Engineer: The target is a bacterial glutaredoxin domain-containing protein: MELLKTVSEVYAAKGKKVVHFNLKKEKPSAADLKKVILGPTGNLRAPTLRVGKKLIVGFNEEIYEDLLG

The starting design is a 93-residue minibinder: SEEELEEKEKEAAKLFTVEVPESESSAASVAKMVRERLLIFAKLFKLSYLYRFIKAVESGEYTEEDDKEIAPPALKTVMRFYAALVRLAKRNQ

Modelled complex:
Amino acid sequence: MELLKTVSEVYAAKGKKVVHFNLKKEKPSAADLKKVILGPTGNLRAPTLRVGKKLIVGFNEEIYEDLLG
Amino acid sequence: SEEELEEKEKEAAKLFTVEVPESESSAASVAKMVRERLLIFAKLFKLSYLYRFIKAVESGEYTEEDDKEIAPPALKTVMRFYAALVRLAKRNQ
């Protein structure tokens, strides 16, 4: 959770869809963020990568082809 | 047991949170980081099927048979992630 202090964007895989928050332009509530980034145990969903100031939560192949390609 | 599965799920969430330097953000570099963590997880919980999974993915022989293992959802997601990373790394050769 302290990772959120170091990032400006969050990309979260939710099924086949990607949820994107720009934390500098938007100020989503903690509850809204937790709904898309936390798993059933209250921890960040695996995998989670921090690349620069982007946090990428969960796995969707489309996200990673764009980010790592 | 249900308690053991939850413990593995919690540990997977911690172990597969990865800080990636921008200079090492290629599919190949990230695949190496994930592979190392998969090995740590396999040793910690004595999961022999993870060693077979890694070998199968790297040889290009990964099949749906590996999807039959009873594994925490977080670990299953990371396994699909690793397979995708290896595929992307090979395309960039």
């Amino acid at each position: 959770m302290e990772l959120l202090k170091t990032v400006s964007e969050v990309y979260a895989a939710k099924g086949k869809k990607v949820v994107h928050f720009n934390l500098k332009k938007e100020k989503p509530s903690a509850a809204d963020l937790k709904k898309v980034i936390l798993g059933p145990t209250g921890n960040l969903r695996a995998p989670t990568l921090r690349v620069g100031k982007k946090l990428i939560v969960g796995f969707n192949e489309e996200i990673y082809e764009d980010l790592l390609g | 047991s249900e308690e053991e599965l939850e413990e593995k799920e919690k540990e997977a969430a911690k172990l597969f949170t990865v800080e990636v330097p921008e200079s090492e953000s290629s599919a190949a570099s990230v695949a190496k980081m994930v592979r190392e963590r998969l090995l740590i997880f396999a040793k910690l919980f004595k999961l022999s099927y993870l060693y077979r999974f890694i070998k199968a993915v790297e040889s290009g022989e990964y099949t749906e048979e590996d999807d039959k293992e009873i594994a925490p959802p977080a670990l299953k997601t990371v396994m699909r992630f690793y397979a995708a990373l290896v595929r992307l790394a090979k395309r960039n050769q």

Where do they meet?

Analyst: The binder's strand pairs with the target's strand at Thr48 to Arg50. Binder helix 4 covers the target's Pro47, Phe59 and Tyr64, while helix 1 meets the target loop bearing Thr41 and Asn43. All structures and binding effects here are computed estimates, untested by experiment.

Engineer: What does V20E do in the binder's strand?

Analyst: Predicted binding is essentially unchanged. Glutamate gives up valine's packing against target Leu49 and Val51 but keeps the backbone hydrogen bond to Arg50, which may matter more. The start remains the incumbent.

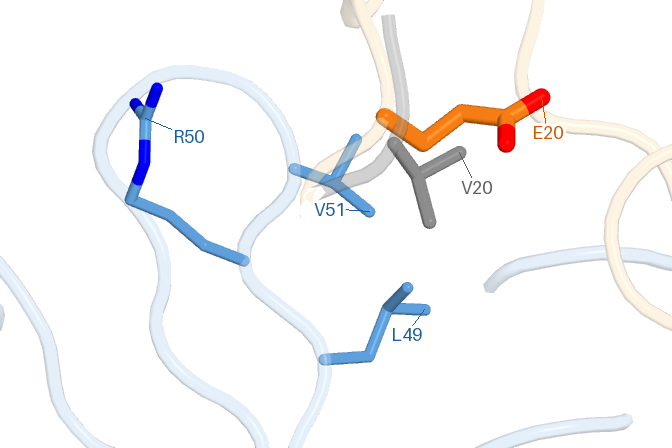
V20E beside target Leu49, Arg50 and Val51, with the old side chain gray, the new one orange and target residues blue. Dashes in these pictures mark polar contacts in a single prediction; only those that persist from model to model count as bonds in the text.

Engineer: And E9D/R91S?

Analyst: This mutant is predicted to tie, so it is not kept. In helix 1, Asp9 hydrogen-bonds to target Thr41 and Asn43, where glutamate only grazes Thr41. In helix 4, Ser91 loses arginine's salt bridge to target Glu65.

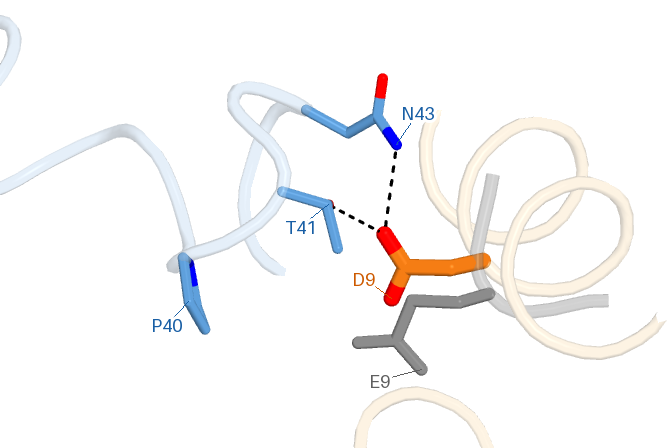
E9D near target Pro40, Thr41 and Asn43.

Engineer: What about F16Y, in helix 1?

Analyst: It gives a predicted loss. Tyrosine keeps the backbone bond to target Thr48 and adds contact with Ala46, but binder Val78 leaves Ala46, and helix 1 loses packing against target Thr41 and Asn43. Accommodating the hydroxyl may displace these neighbors.

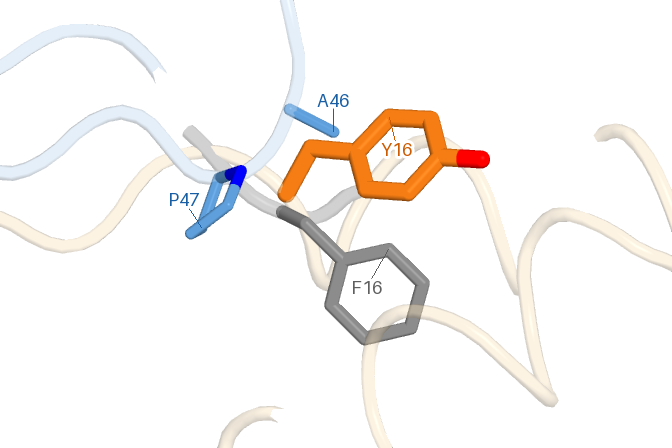
F16Y beside target Ala46 and Pro47.

Engineer: How does E9D fare alone?

Analyst: The prediction stays level. The shorter acid again bonds to target Thr41 and Asn43, while binder Lys10 and Ala13 shift to Asn43 and Leu44 on the target. Exposed hydrogen bonds compete with water, which may explain the lack of benefit. Glu9 stays.

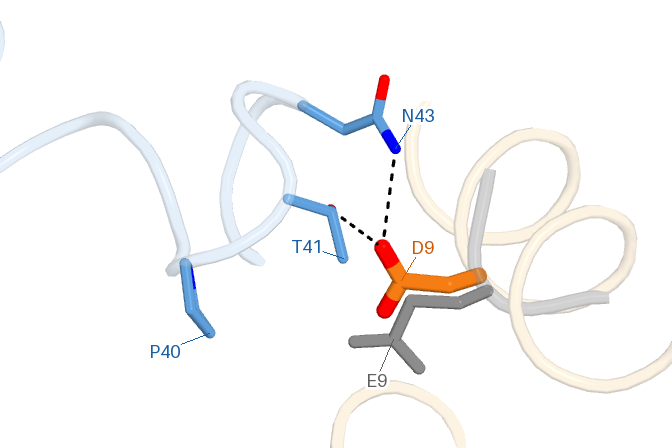
E9D with target Pro40, Thr41 and Asn43.

Engineer: And F81I, in helix 4?

Analyst: A loss is predicted. Phenylalanine touches target Pro47, Leu49, Phe59 and Tyr64, whereas isoleucine misses Leu49. The smaller, branched side chain probably fills this hydrophobic patch less well.

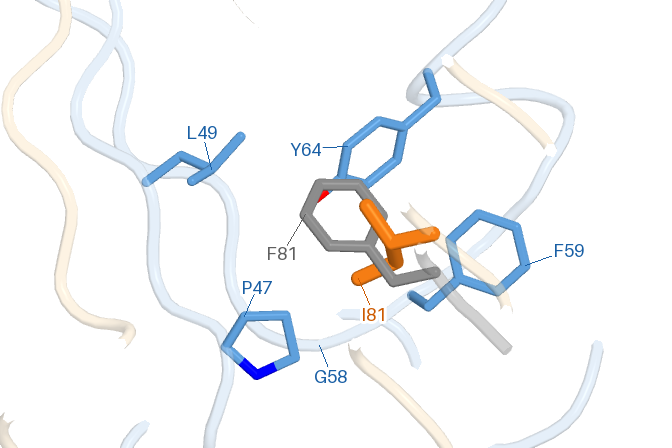
F81I among target Pro47, Leu49, Phe59 and Tyr64.

Engineer: What happens with F16L/V18E?

Analyst: The pair brings a predicted loss. Backbone pairing survives, Leu16 adds contact with target Ala46, and binder Thr17 comes off target Thr48. Glu18 lies against target Leu49 as valine does, and a charge there may be costly, but neither mutation is isolated.

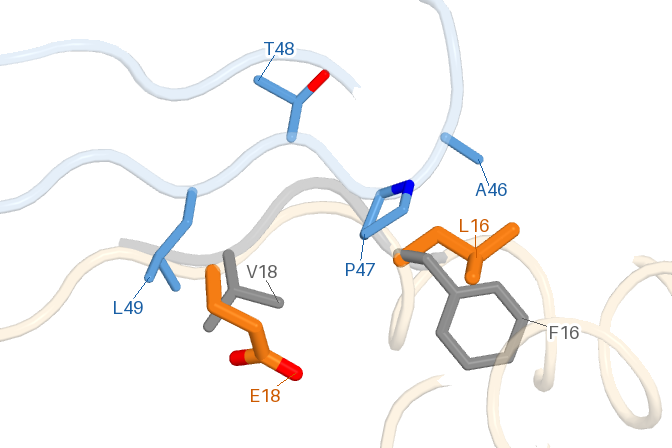
F16L/V18E along target Ala46, Pro47, Thr48 and Leu49.

Engineer: And V18M?

Analyst: It yields a predicted gain and becomes the incumbent. Like valine, methionine touches target Leu49 and makes backbone bonds to Thr48 and Arg50. Elsewhere, binder Glu22 reaches target Val51, and binder Asn92 bonds to the backbone of target Gly69. A flexible nonpolar chain may fit better, though its own contacts do not explain the gain.

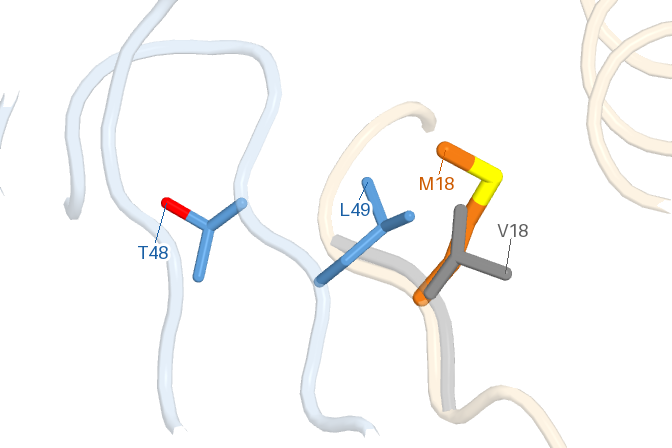
V18M beside target Thr48 and Leu49.

Engineer: What does F81I do on that background?

Analyst: Here the predicted loss is large. Isoleucine again misses target Leu49, and the new contacts of binder Glu22 and Asn92 disappear. The broad ring seems to matter on both backgrounds.

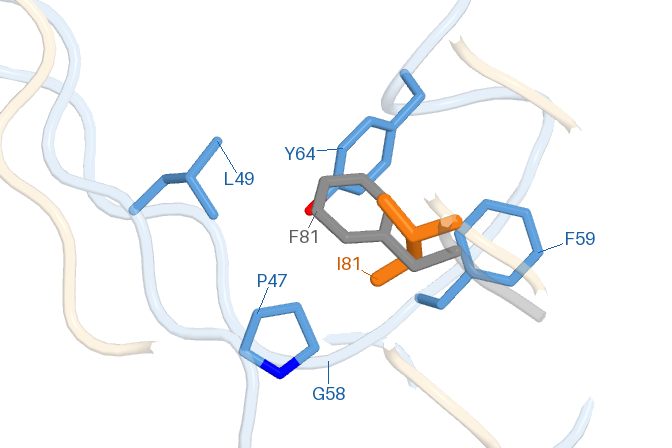
F81I with target Pro47, Leu49, Phe59 and Tyr64.

Engineer: And F81R?

Analyst: That is also a large predicted loss. Arginine retains target Pro47 and Phe59 but loses Leu49 and Tyr64, and binder Arg87 loses its salt bridge to target Glu61. A charged group probably suits this nonpolar surface poorly, and the binder keeps Phe81.

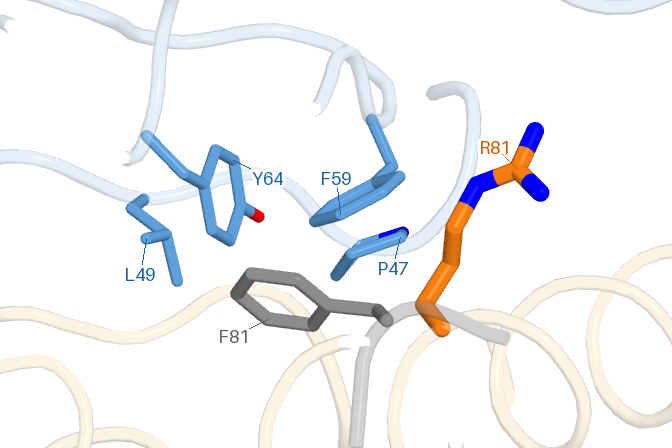
F81R among target Pro47, Leu49, Phe59 and Tyr64.

Engineer: How about T17V/A74W?

Analyst: Together they produce a predicted loss. On the strand, Val17 keeps threonine's contact with target Thr48 and adds Leu44. In helix 4, Trp74 only skims target Ala46, as alanine does, so its bulk adds no packing. Binder Ala13 leaves target Asn43, but the contacts do not reveal which mutation is responsible.

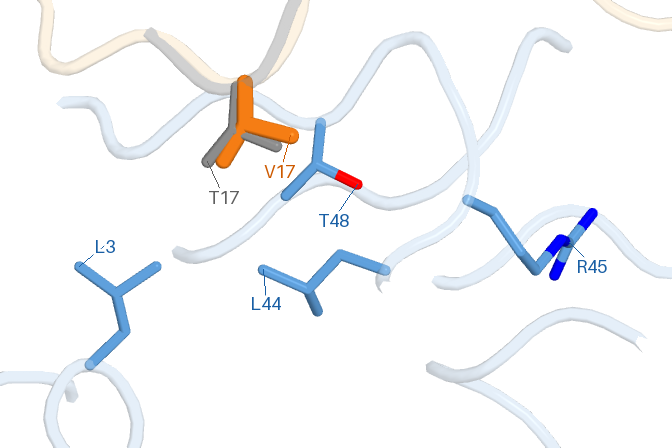
T17V near target Leu3, Leu44, Arg45 and Thr48.

Engineer: What about the charge reversal E19R?

Analyst: Little changes in the prediction, and the incumbent stands. A salt bridge to target Arg50 gives way to neighboring positive charges. The contacts do not explain this tolerance, though water may screen the repulsion.

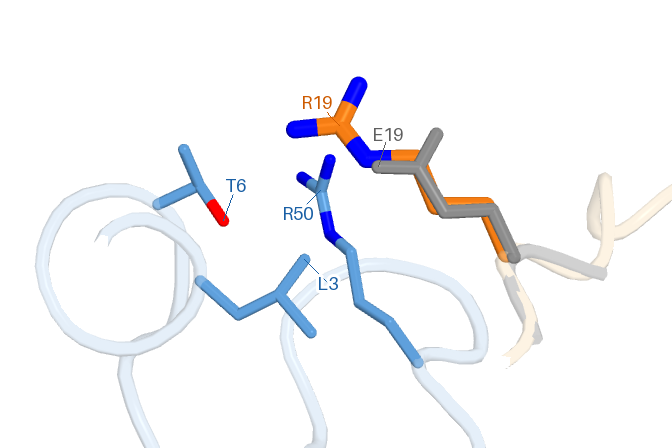
E19R near target Leu3, Thr6 and Arg50.

Engineer: And S25L, in the loop after the strand?

Analyst: A large predicted gain makes this mutant the incumbent. Serine hardly reaches target Val51 and Leu68, while leucine nestles against both and Leu67. Covering these nonpolar side chains probably outweighs the packing that binder Met18 and Glu22 lose.

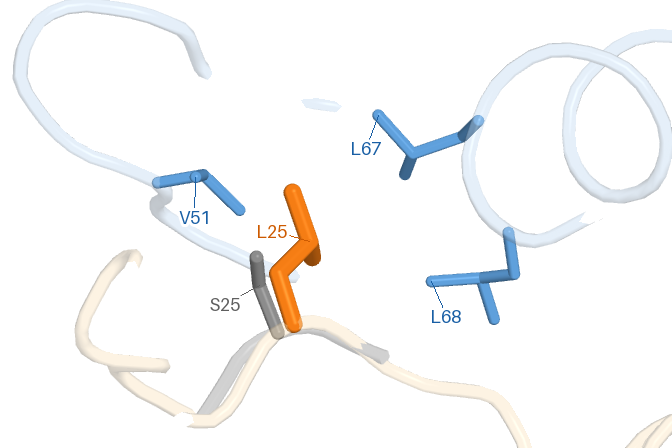
S25L beside target Val51, Leu67 and Leu68.

Engineer: What does L25D do there?

Analyst: It causes a predicted loss, so leucine stays. Aspartate holds target Val51 but lets go of Leu67 and Leu68. Like serine, it appears too short and polar to cover the patch.

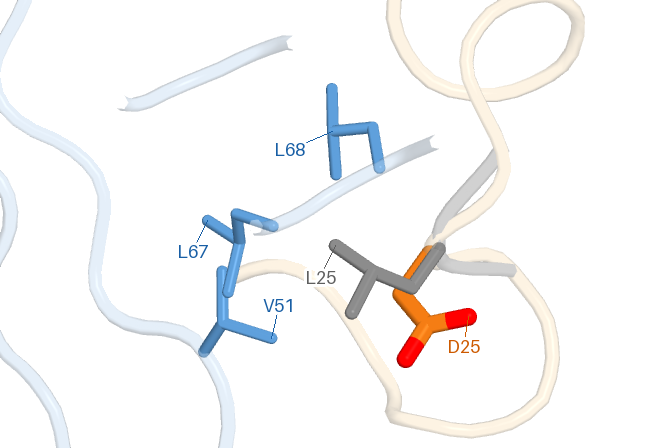
L25D beside target Val51, Leu67 and Leu68.

Engineer: And V20E/A84F?

Analyst: This is a predicted gain, and both mutations carry forward. In helix 4, alanine touches only target Phe59, while Phe84 also reaches Glu61, Tyr64 and Glu65. Glu20 loses target Leu49 but retains its backbone bond to Arg50. Since V20E alone is neutral in the starting design, the added ring is the likelier cause, although the backgrounds differ.

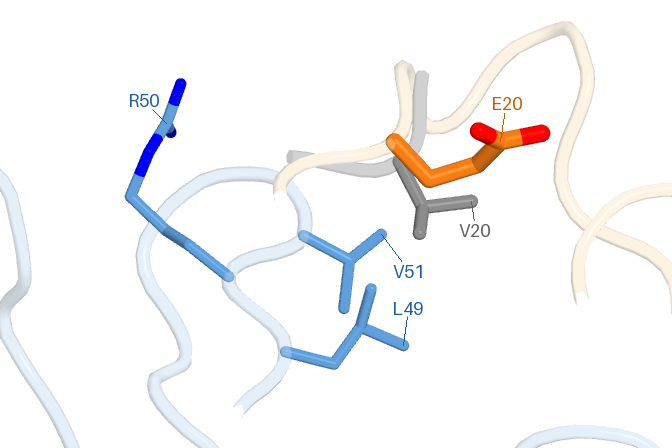
V20E with target Leu49, Arg50 and Val51.

Engineer: What about E19L/L85F?

Analyst: The prediction is a large loss. Leu19 forfeits the salt bridge to target Arg50 and takes over binder Met18's backbone bonds to target Thr48 and Arg50, suggesting that the strand slips out of register. In helix 4, Phe85 rests against target Tyr64 and Leu68, where leucine only brushes Leu68. The slip may be the cost, but either mutation could contribute.

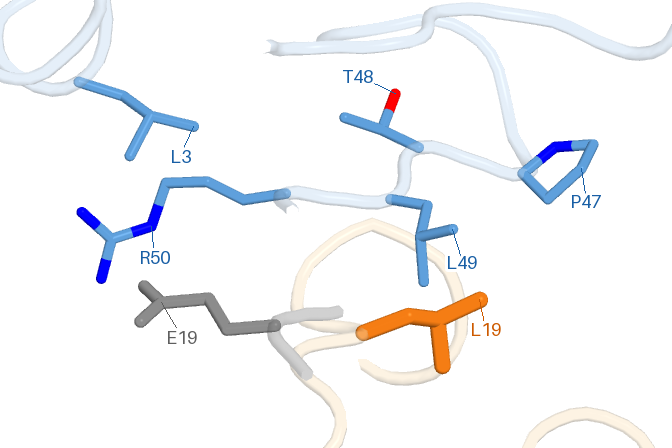
E19L near target Thr48, Leu49 and Arg50.

Engineer: And K10M/A13T, in helix 1?

Analyst: Neither gain nor loss is predicted, and the pair is set aside. Met10 touches target Thr41 just as lysine does. Thr13 keeps alanine's contact with target Asn43 and adds a hydrogen bond, with no evident benefit.

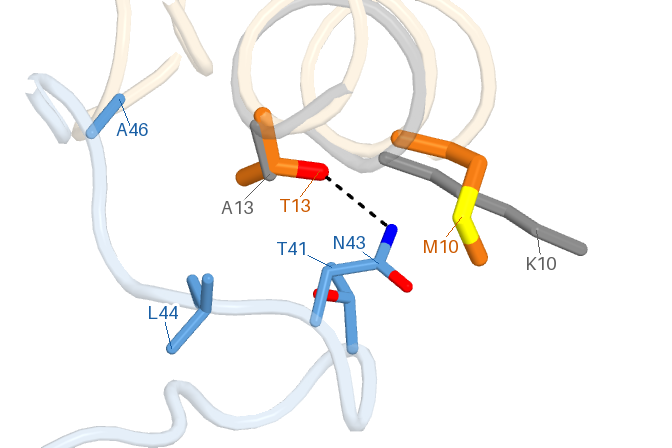
K10M/A13T near target Thr41, Asn43 and Leu44.

Engineer: How does M33I/V78F do?

Analyst: It comes out as a predicted loss. In helix 2, Ile33 loses methionine's faint contact with target Leu49. In helix 4, Phe78 keeps target Pro47 but loses Ala46. The ring may be too bulky there, though the two effects cannot be separated.

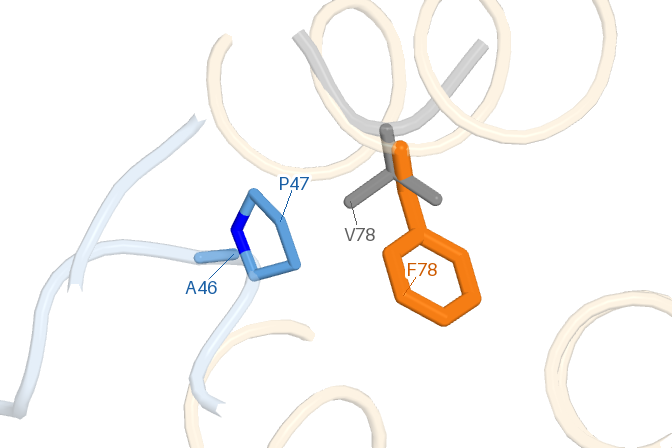
V78F beside target Ala46 and Pro47.

Engineer: Which design ranks highest overall?

Analyst: The V18M/V20E/S25L/A84F mutant, with a confidently modelled interface and a large predicted gain over the start: SEEELEEKEKEAAKLFTMEEPESELSAASVAKMVRERLLIFAKLFKLSYLYRFIKAVESGEYTEEDDKEIAPPALKTVMRFYAFLVRLAKRNQ

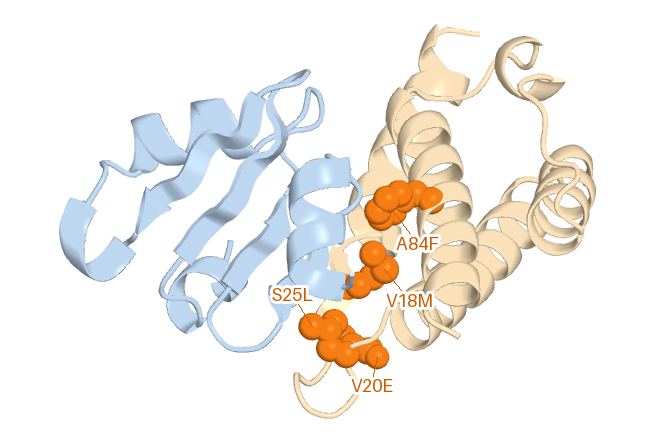
The final complex, with the target pale blue, the binder pale orange and side chains that differ from the start as orange spheres.

Engineer: So what does this target want from a binder?

Analyst: The predictions favor a paired strand flanked by hydrophobic packing. Binder positions 16, 18 and 20 supply backbone bonds to target Thr48 and Arg50, with phenylalanine preferred at 16 and methionine at 18. Position 25 favors a nonpolar side chain such as leucine, long enough to cover target Val51, Leu67 and Leu68. Helix 4 does best with aromatic rings at 81 and probably 84, against target Phe59 and Tyr64.

Extra hydrogen bonds from helix 1 add little, and the salt bridges from binder positions 19 and 91 appear dispensable. The predictions argue against replacing binder Phe81 with a smaller or charged residue, or putting a short polar one at 25. More tentatively, from paired mutations, they disfavor charge at 18, extra bulk at 74 or 78, and changes that shift the strand's register.